The binder covers a surface formed largely by loops on a polymer-forming cytoskeletal protein from Rhizobium, where glycines and small aliphatic side chains lie beside histidine and glutamate. The target sequence may represent one domain of the protein. No experiments inform this account: structures and binding outcomes alike are computed predictions.

Target sequence: MDDLNANIDGSIVLDRDVRFFGSVAGTLTVPAGRRFELHGSVGKDLIVEKGAAAIVAGIVHGTLINKGGDVLLTGVAERLEDRDPARPTRREAVS

Starting sequence of the 85-residue minibinder: MKKVLKSALEFYARNASPEQRRELASPRGLEFIRELAREEGYSDEVARRLNRELKKVKGSSKAQSGMQRNSFRSLIRLLIRIIAQ

In silico complex, binder last:
Amino acid sequence: MDDLNANIDGSIVLDRDVRFFGSVAGTLTVPAGRRFELHGSVGKDLIVEKGAAAIVAGIVHGTLINKGGDVLLTGVAERLEDRDPARPTRREAVS
Amino acid sequence: MKKVLKSALEFYARNASPEQRRELASPRGLEFIRELAREEGYSDEVARRLNRELKKVKGSSKAQSGMQRNSFRSLIRLLIRIIAQ
Repeated sequence: MDDLNANIDGSIVLDRDVRFFGSVAGTLTVPAGRRFELHGSVGKDLIVEKGAAAIVAGIVHGTLINKGGDVLLTGVAERLEDRDPARPTRREAVS
Repeated sequence: MKKVLKSALEFYARNASPEQRRELASPRGLEFIRELAREEGYSDEVARRLNRELKKVKGSSKAQSGMQRNSFRSLIRLLIRIIAQ
């Protein structure tokens, strides 16, 4: 898993497993078979495909769209959309 | 809306240092929020509402290193948009 600290001005679709500390201005997509950790920010949507895995510990300014991946949300998303009711986004309890 | 506001304020409480929380709740913090709100096209009333909500936040008594500047700004911009709705 690659640690990446970069500011990306557009949208990207991951082609490798990434732990991200930077910013993406647009939409970031996590394809099937990929693992992703967000510690930075996504300026629009974060899309997690079925068969992908994500730990969302940072900030999503748009919608966290979970199409059926293994998603844990410990950070913040403005909106959350679970598209596969059998695999909803999990939240860490705040205490 | 209320759920996302609660989540964002809880994230703030967990991740911002006591110093960052004190500063943001101060008159200087209100001016910082006003600048960010203006950049996003929102009124001073939105900034004042957010400042009032931030004053209510209790954080962990545990020592925290705080948020990096870009993440802190990003969170405040998100909070502004949530409050404005």

The starting binder engages mainly through two helices. On helix 1, Val4 rests against target Glu78, Glu10 against target Val94, and Phe11 against target Ile59, Gly75 and Val76, while Arg14 hydrogen-bonds to the backbone of target Thr74. On helix 5, Ser74 hydrogen-bonds to target His61, Leu78 lies on target Val76 and Glu78, and Arg81 spans target His61 and Glu78. The binder's terminal Gln85 also hydrogen-bonds to that glutamate. Each round compares one binder mutation with the parent sequence, meaning the best design up to that point.

In round 1, Val4Met gives a poorer predicted binder. Valine holds helix 1 against target Glu78, whereas the methionine variant cannot be placed reliably on the target. The longer, more flexible side chain may fit this space badly, and valine is retained.

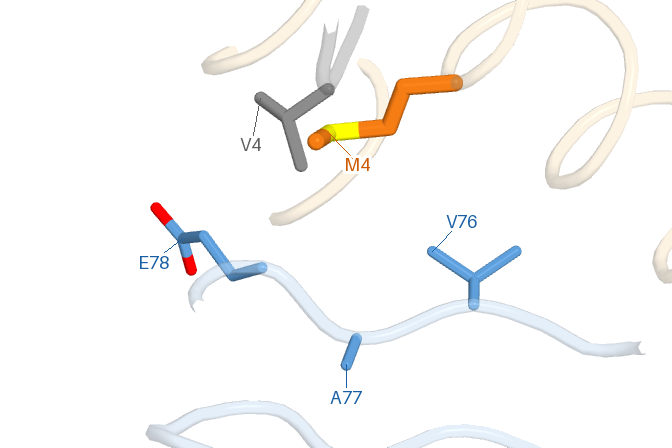
Val4Met near target Val76, Ala77 and Glu78, with the old side chain gray, the new one orange and target residues blue. Each close-up shows one of several predicted models, with close polar atoms joined by dashes; only those that persist from model to model count as bonds in the text.

Round 2 tests Glu10Tyr, which leaves predicted affinity about the same. Tyrosine on helix 1 leans on target Val94 as glutamate does. Elsewhere, binder Arg81 loses its hydrogen bond to target His61 and sits near the like charge of target Arg79. With no net benefit, the mutation is not carried forward.

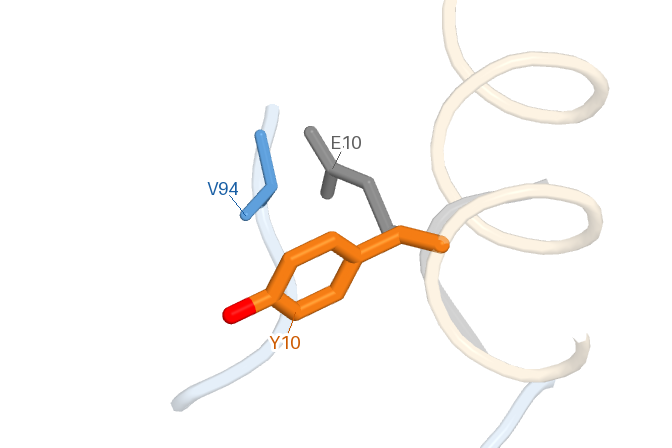
Glu10Tyr beside target Val94.

With Arg81Pro in round 3, predicted affinity decreases. Arginine lies against target His61, hydrogen-bonds to it and forms a salt bridge with target Glu78; the variant has no dependable binding mode. Proline can supply neither polar interaction and probably distorts helix 5 as well, so the parent sequence stands.

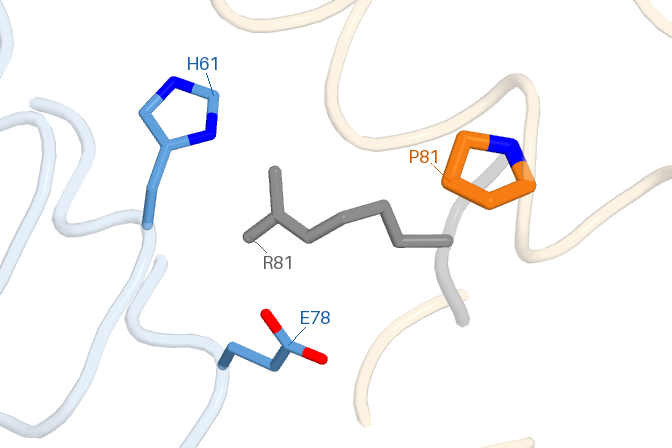
Arg81Pro with target His61 and Glu78.

Round 4 introduces Leu78Phe, and the result is a far better predicted binder. Leucine on helix 5 reaches target Val76 and Glu78, and phenylalanine keeps both while extending to Ile59, His61 and Ala77. Binder Leu75 also gains contact with target Ile59, and binder Ile82 with target Glu78. The broad ring appears to bridge the target loops and seat the helix more fully. This variant becomes the parent sequence.

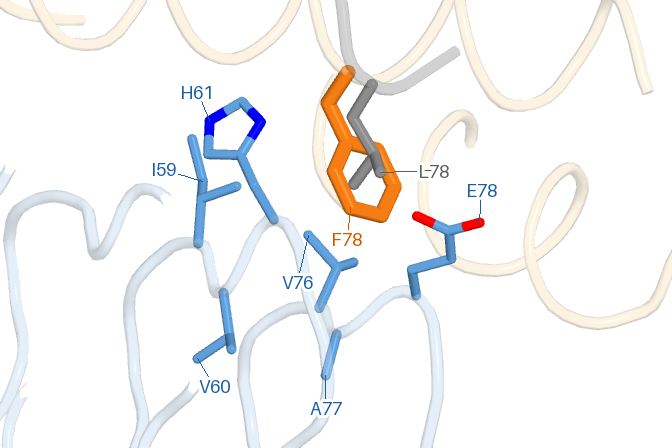
Leu78Phe among target Ile59, Val60, His61, Val76, Ala77 and Glu78.

In round 5, Arg81Lys is predicted to be advantageous. Both residues hydrogen-bond to the backbone of target His61 and pair with the negative charge of target Glu78, so the contacts do not explain the preference. Lys81 joins Phe78 in the parent sequence.

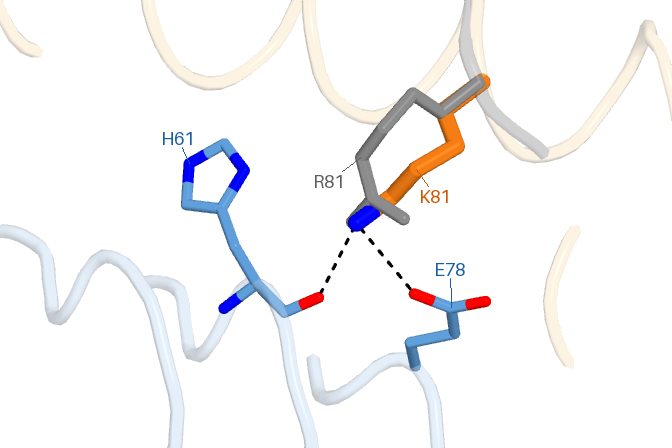
Arg81Lys alongside target His61 and Glu78.

Val4Arg, in round 6, makes the design much less likely to bind, by the model. A positive charge near target Glu78 might seem complementary, but valine's contact there gives way to an uncertain placement of the whole binder. The site may need compact packing more than an opposite charge.

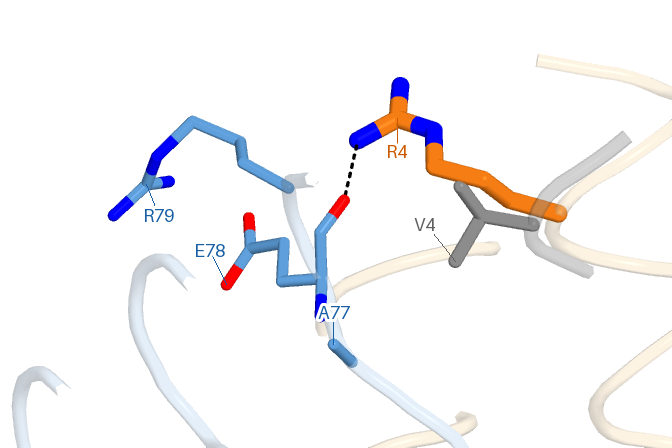
Val4Arg near target Ala77, Glu78 and Arg79.

Round 7 examines Leu75Phe, which is far inferior by the score. Either side chain touches target Ile59 from helix 5, leaving the drop unexplained by contacts alone. One possibility is that a rigid ring is hard to accommodate one helical turn from binder Phe78. Leucine stays.

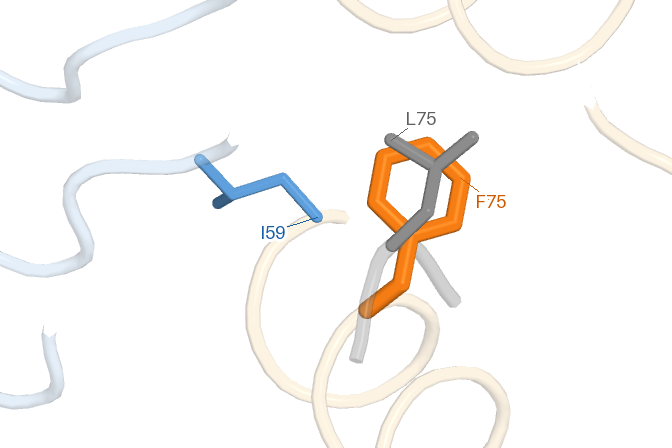
Leu75Phe next to target Ile59.

In round 8, Val4Ser sharply decreases predicted affinity. Unlike valine against target Glu78, serine makes no persistent contact with the target. Since both smaller and longer replacements fare worse, valine's branched, nonpolar shape is probably what suits this position.

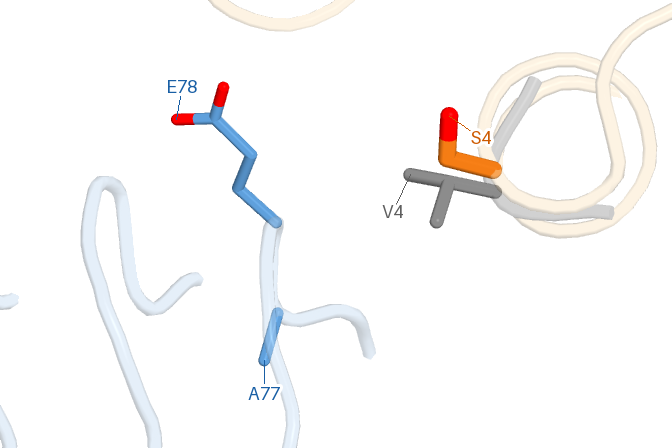
Val4Ser with target Ala77 and Glu78.

The mutation in round 9, Leu75Tyr, is predicted to be severely damaging. Leucine meets target Ile59, but with tyrosine no convincing complex emerges. Together with the phenylalanine result, this suggests that an aromatic ring fits poorly here, with or without a hydroxyl group.

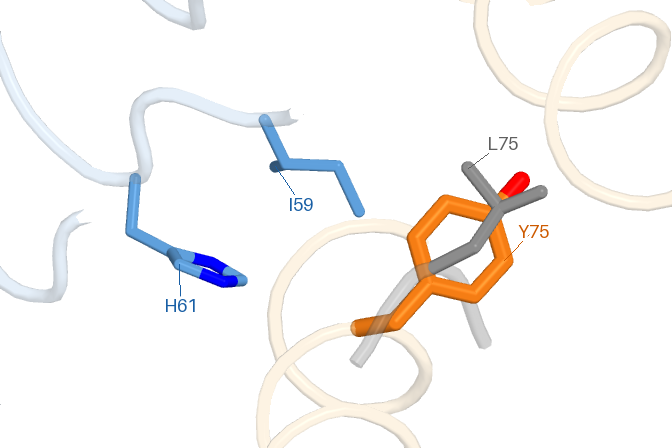
Leu75Tyr beside target Ile59 and His61.

Round 10 brings Ser7Ile, which is predicted to be tolerated, with little change either way. Serine on helix 1 only grazes target Val76, and isoleucine merely brushes target Gly75 and Val76. The added nonpolar surface seems too loosely engaged to help, and the parent sequence keeps serine.

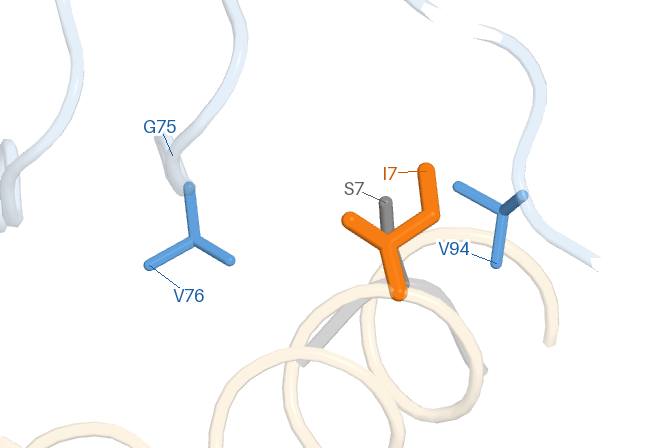
Ser7Ile with target Gly75, Val76 and Val94.

In round 11, Phe78Val yields a much poorer predicted binder. Valine still meets target Ile59, His61, Val76 and Glu78 but misses Ala77. Binder Leu75 loses target Ile59, and binder Lys81 loses its hydrogen bond to the target His61 backbone. New contacts, from binder Ala8 to target Val76 and binder Ser74 to target Ile59, do not compensate. The helices may be settling differently around the smaller side chain.

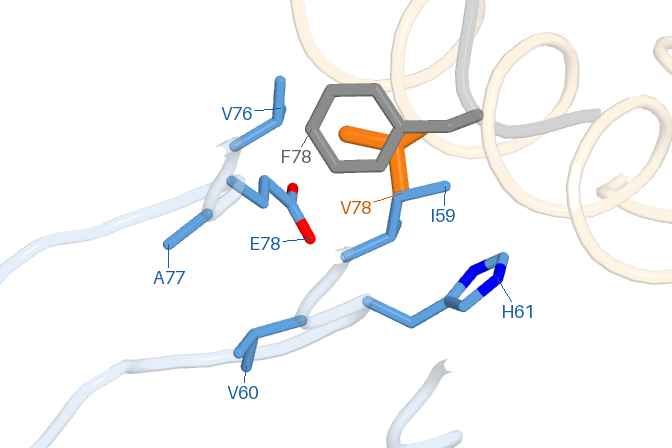
Phe78Val amid target Ile59 to His61 and Val76 to Glu78.

Round 12 tests Ser74Leu, and predicted affinity decreases steeply. Serine on helix 5 hydrogen-bonds to target His61, whereas the leucine variant lacks a well-defined bound arrangement. Loss of the hydroxyl, added bulk or both could be responsible.

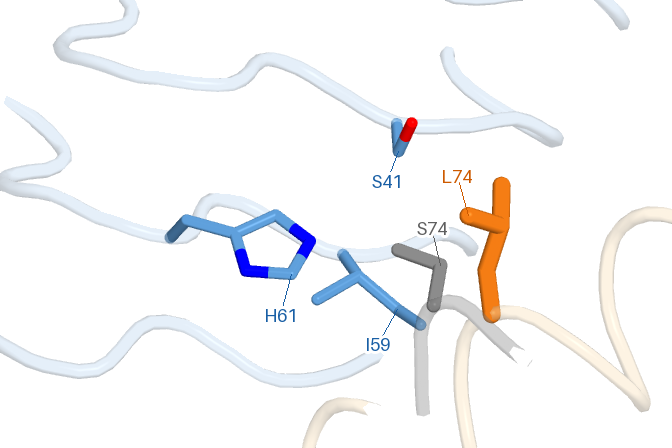
Ser74Leu near target Ser41, Ile59 and His61.

Val4Lys, in round 13, is far inferior to the parent sequence by the score. As with arginine, replacing the valine that rests on target Glu78 leaves the binder's position unresolved. Lysine pairs with this same glutamate from binder position 81, so the value of the charge probably depends on where it is presented.

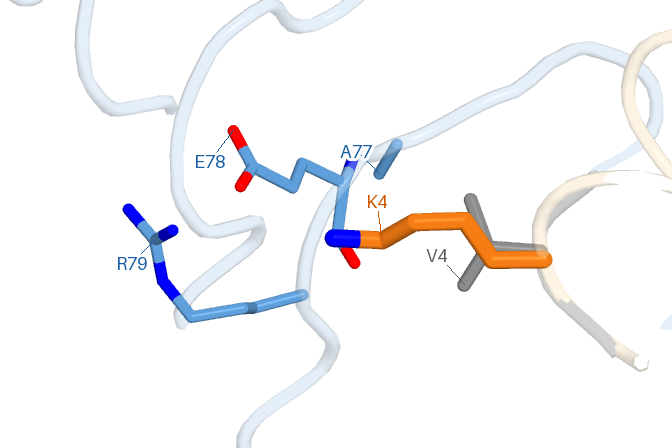
Val4Lys, overlaid on the earlier design's pose, with target Ala77, Glu78 and Arg79.

In round 14, Gln85Lys gives a comparable predicted binder. In the binder's terminal loop, the hydrogen bond to target Glu78 becomes a salt bridge, but the lysine also lies close to the positive charge of target Arg79. Attraction and repulsion may roughly cancel, and glutamine is retained.

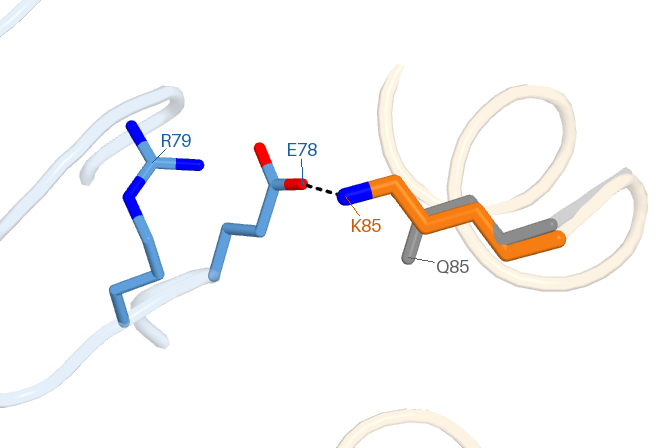
Gln85Lys beside target Glu78 and Arg79.

Round 15 introduces Leu75His, leaving the design far less likely to bind, by the model. Leucine's nonpolar contact with target Ile59 is exchanged for a complex that cannot be modelled with confidence. Histidine is smaller and more polar than phenylalanine, yet it also fares badly, which suggests that ring shape is a shared difficulty.

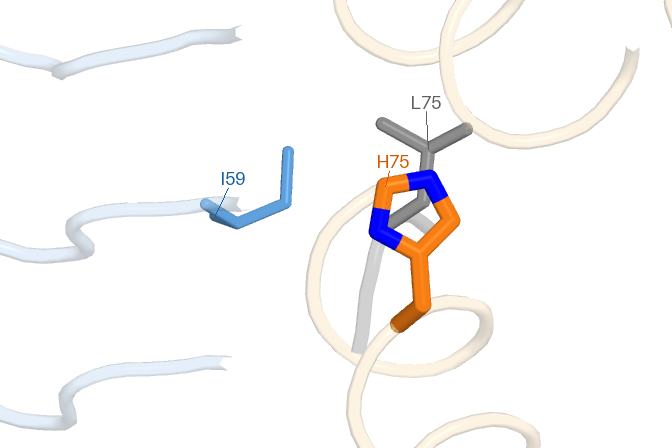
Leu75His with target Ile59.

In round 16, Phe78Met is predicted to be strongly damaging. Methionine keeps target His61, Val76, Ala77 and Glu78 but no longer reaches Ile59. The hydrogen bond from binder Lys81 to the target His61 backbone disappears, as does the contact of binder Ile82 with target Glu78. A flexible nonpolar chain apparently cannot stand in for the flat ring, and Phe78 remains.

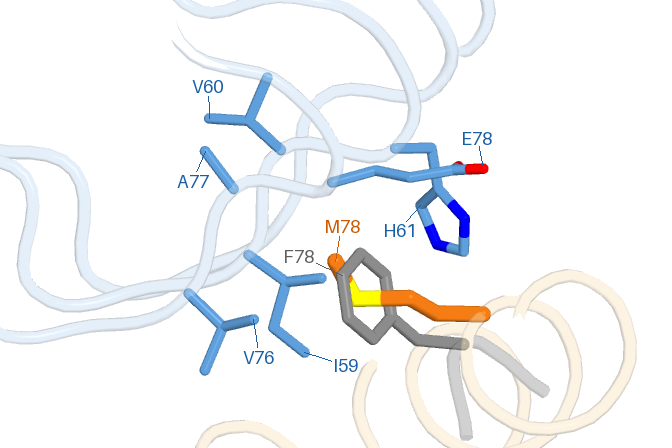
Phe78Met among target Ile59 to His61 and Val76 to Glu78.

Round 17 examines Leu75Ile, which is about equal by the score. Isoleucine preserves the contact with target Ile59, consistent with a site that accepts branched aliphatic side chains more readily than rings. The parent sequence keeps leucine.

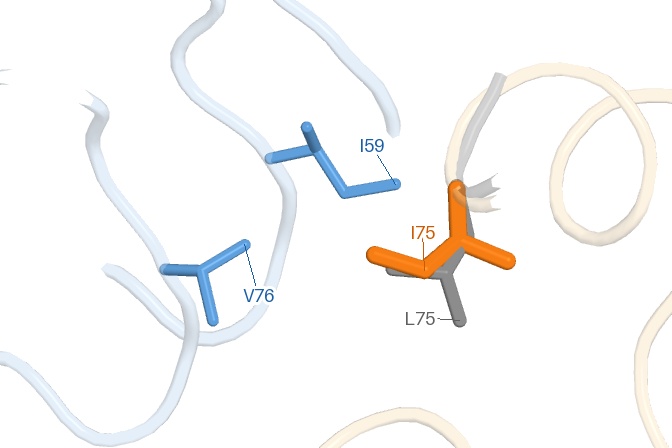
Leu75Ile near target Ile59 and Val76.

With Ser71Leu in round 18, predicted affinity increases. Serine on helix 5 only skims target His39 and Ile59, whereas leucine settles against target Gly40 and Ile59. Glycine leaves its backbone accessible, and the longer side chain plausibly covers both that surface and the neighboring isoleucine. Leu71 enters the parent sequence.

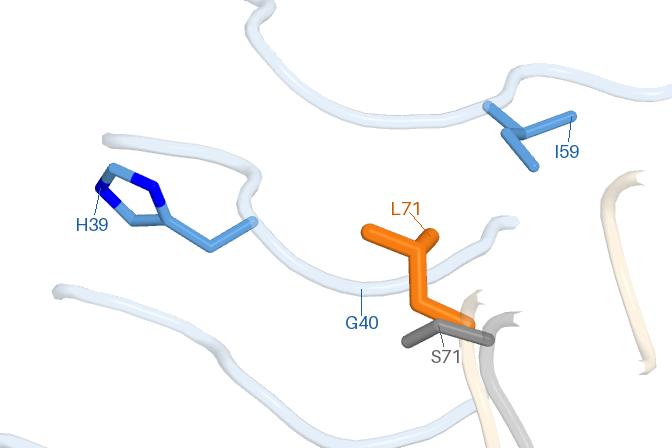
Ser71Leu with target His39, Gly40 and Ile59.

In round 19, Asn51Leu is predicted to be neutral. Neither residue makes lasting contact with the target from helix 4, which probably accounts for the indifference. The mutation is not adopted.

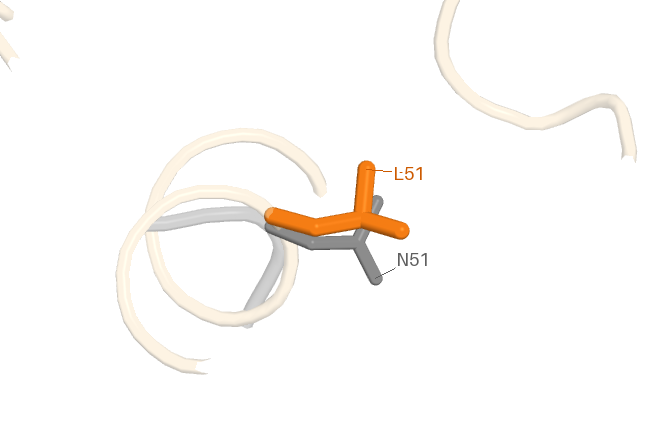
Asn51Leu, with no target residue near enough to be drawn.

The best design overall combines Ser71Leu, Leu78Phe and Arg81Lys. It is a far better predicted binder than the starting sequence, and its interface is modelled with confidence.

Final sequence: MKKVLKSALEFYARNASPEQRRELASPRGLEFIRELAREEGYSDEVARRLNRELKKVKGSSKAQSGMQRNLFRSLIRFLIKIIAQ

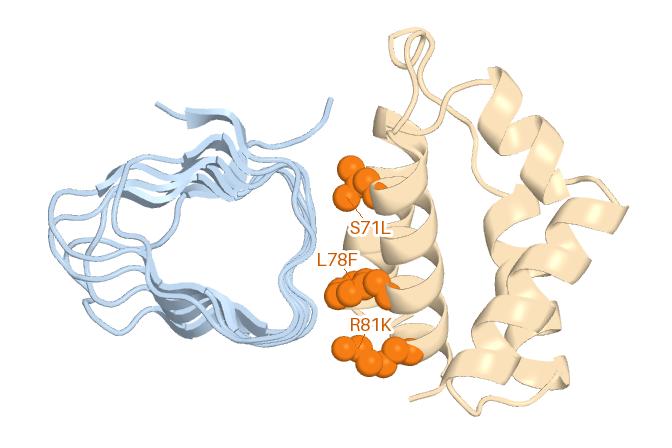
The whole final complex, with the target pale blue, the binder pale orange and side chains that differ from the start as orange spheres.

The predictions favor a binder whose helix 5 lays nonpolar side chains across the target loops around Ile59, His61 and Val76. Binder position 78 is central, and phenylalanine there far outperforms leucine, valine and methionine. Leucine at binder position 71 extends the coverage to target Gly40, while position 75 calls for leucine or isoleucine against target Ile59. The favored polar partners are a small hydrogen-bonding serine at binder position 74 for target His61, and lysine ahead of arginine at position 81 for target His61 and Glu78. On helix 1, compact Val4 is preferred to every replacement tried. Binder Phe11, Arg14 and Ile82 also contact the target, although their alternatives are untested.

By the same predictions, the binder should avoid rings at position 75, long or polar side chains at position 4, leucine at position 74 and proline at position 81. Extra positive charge near target Glu78 brings no predicted gain from binder position 4 or 85, and neither do the more hydrophobic residues tried at positions 7, 10 and 51.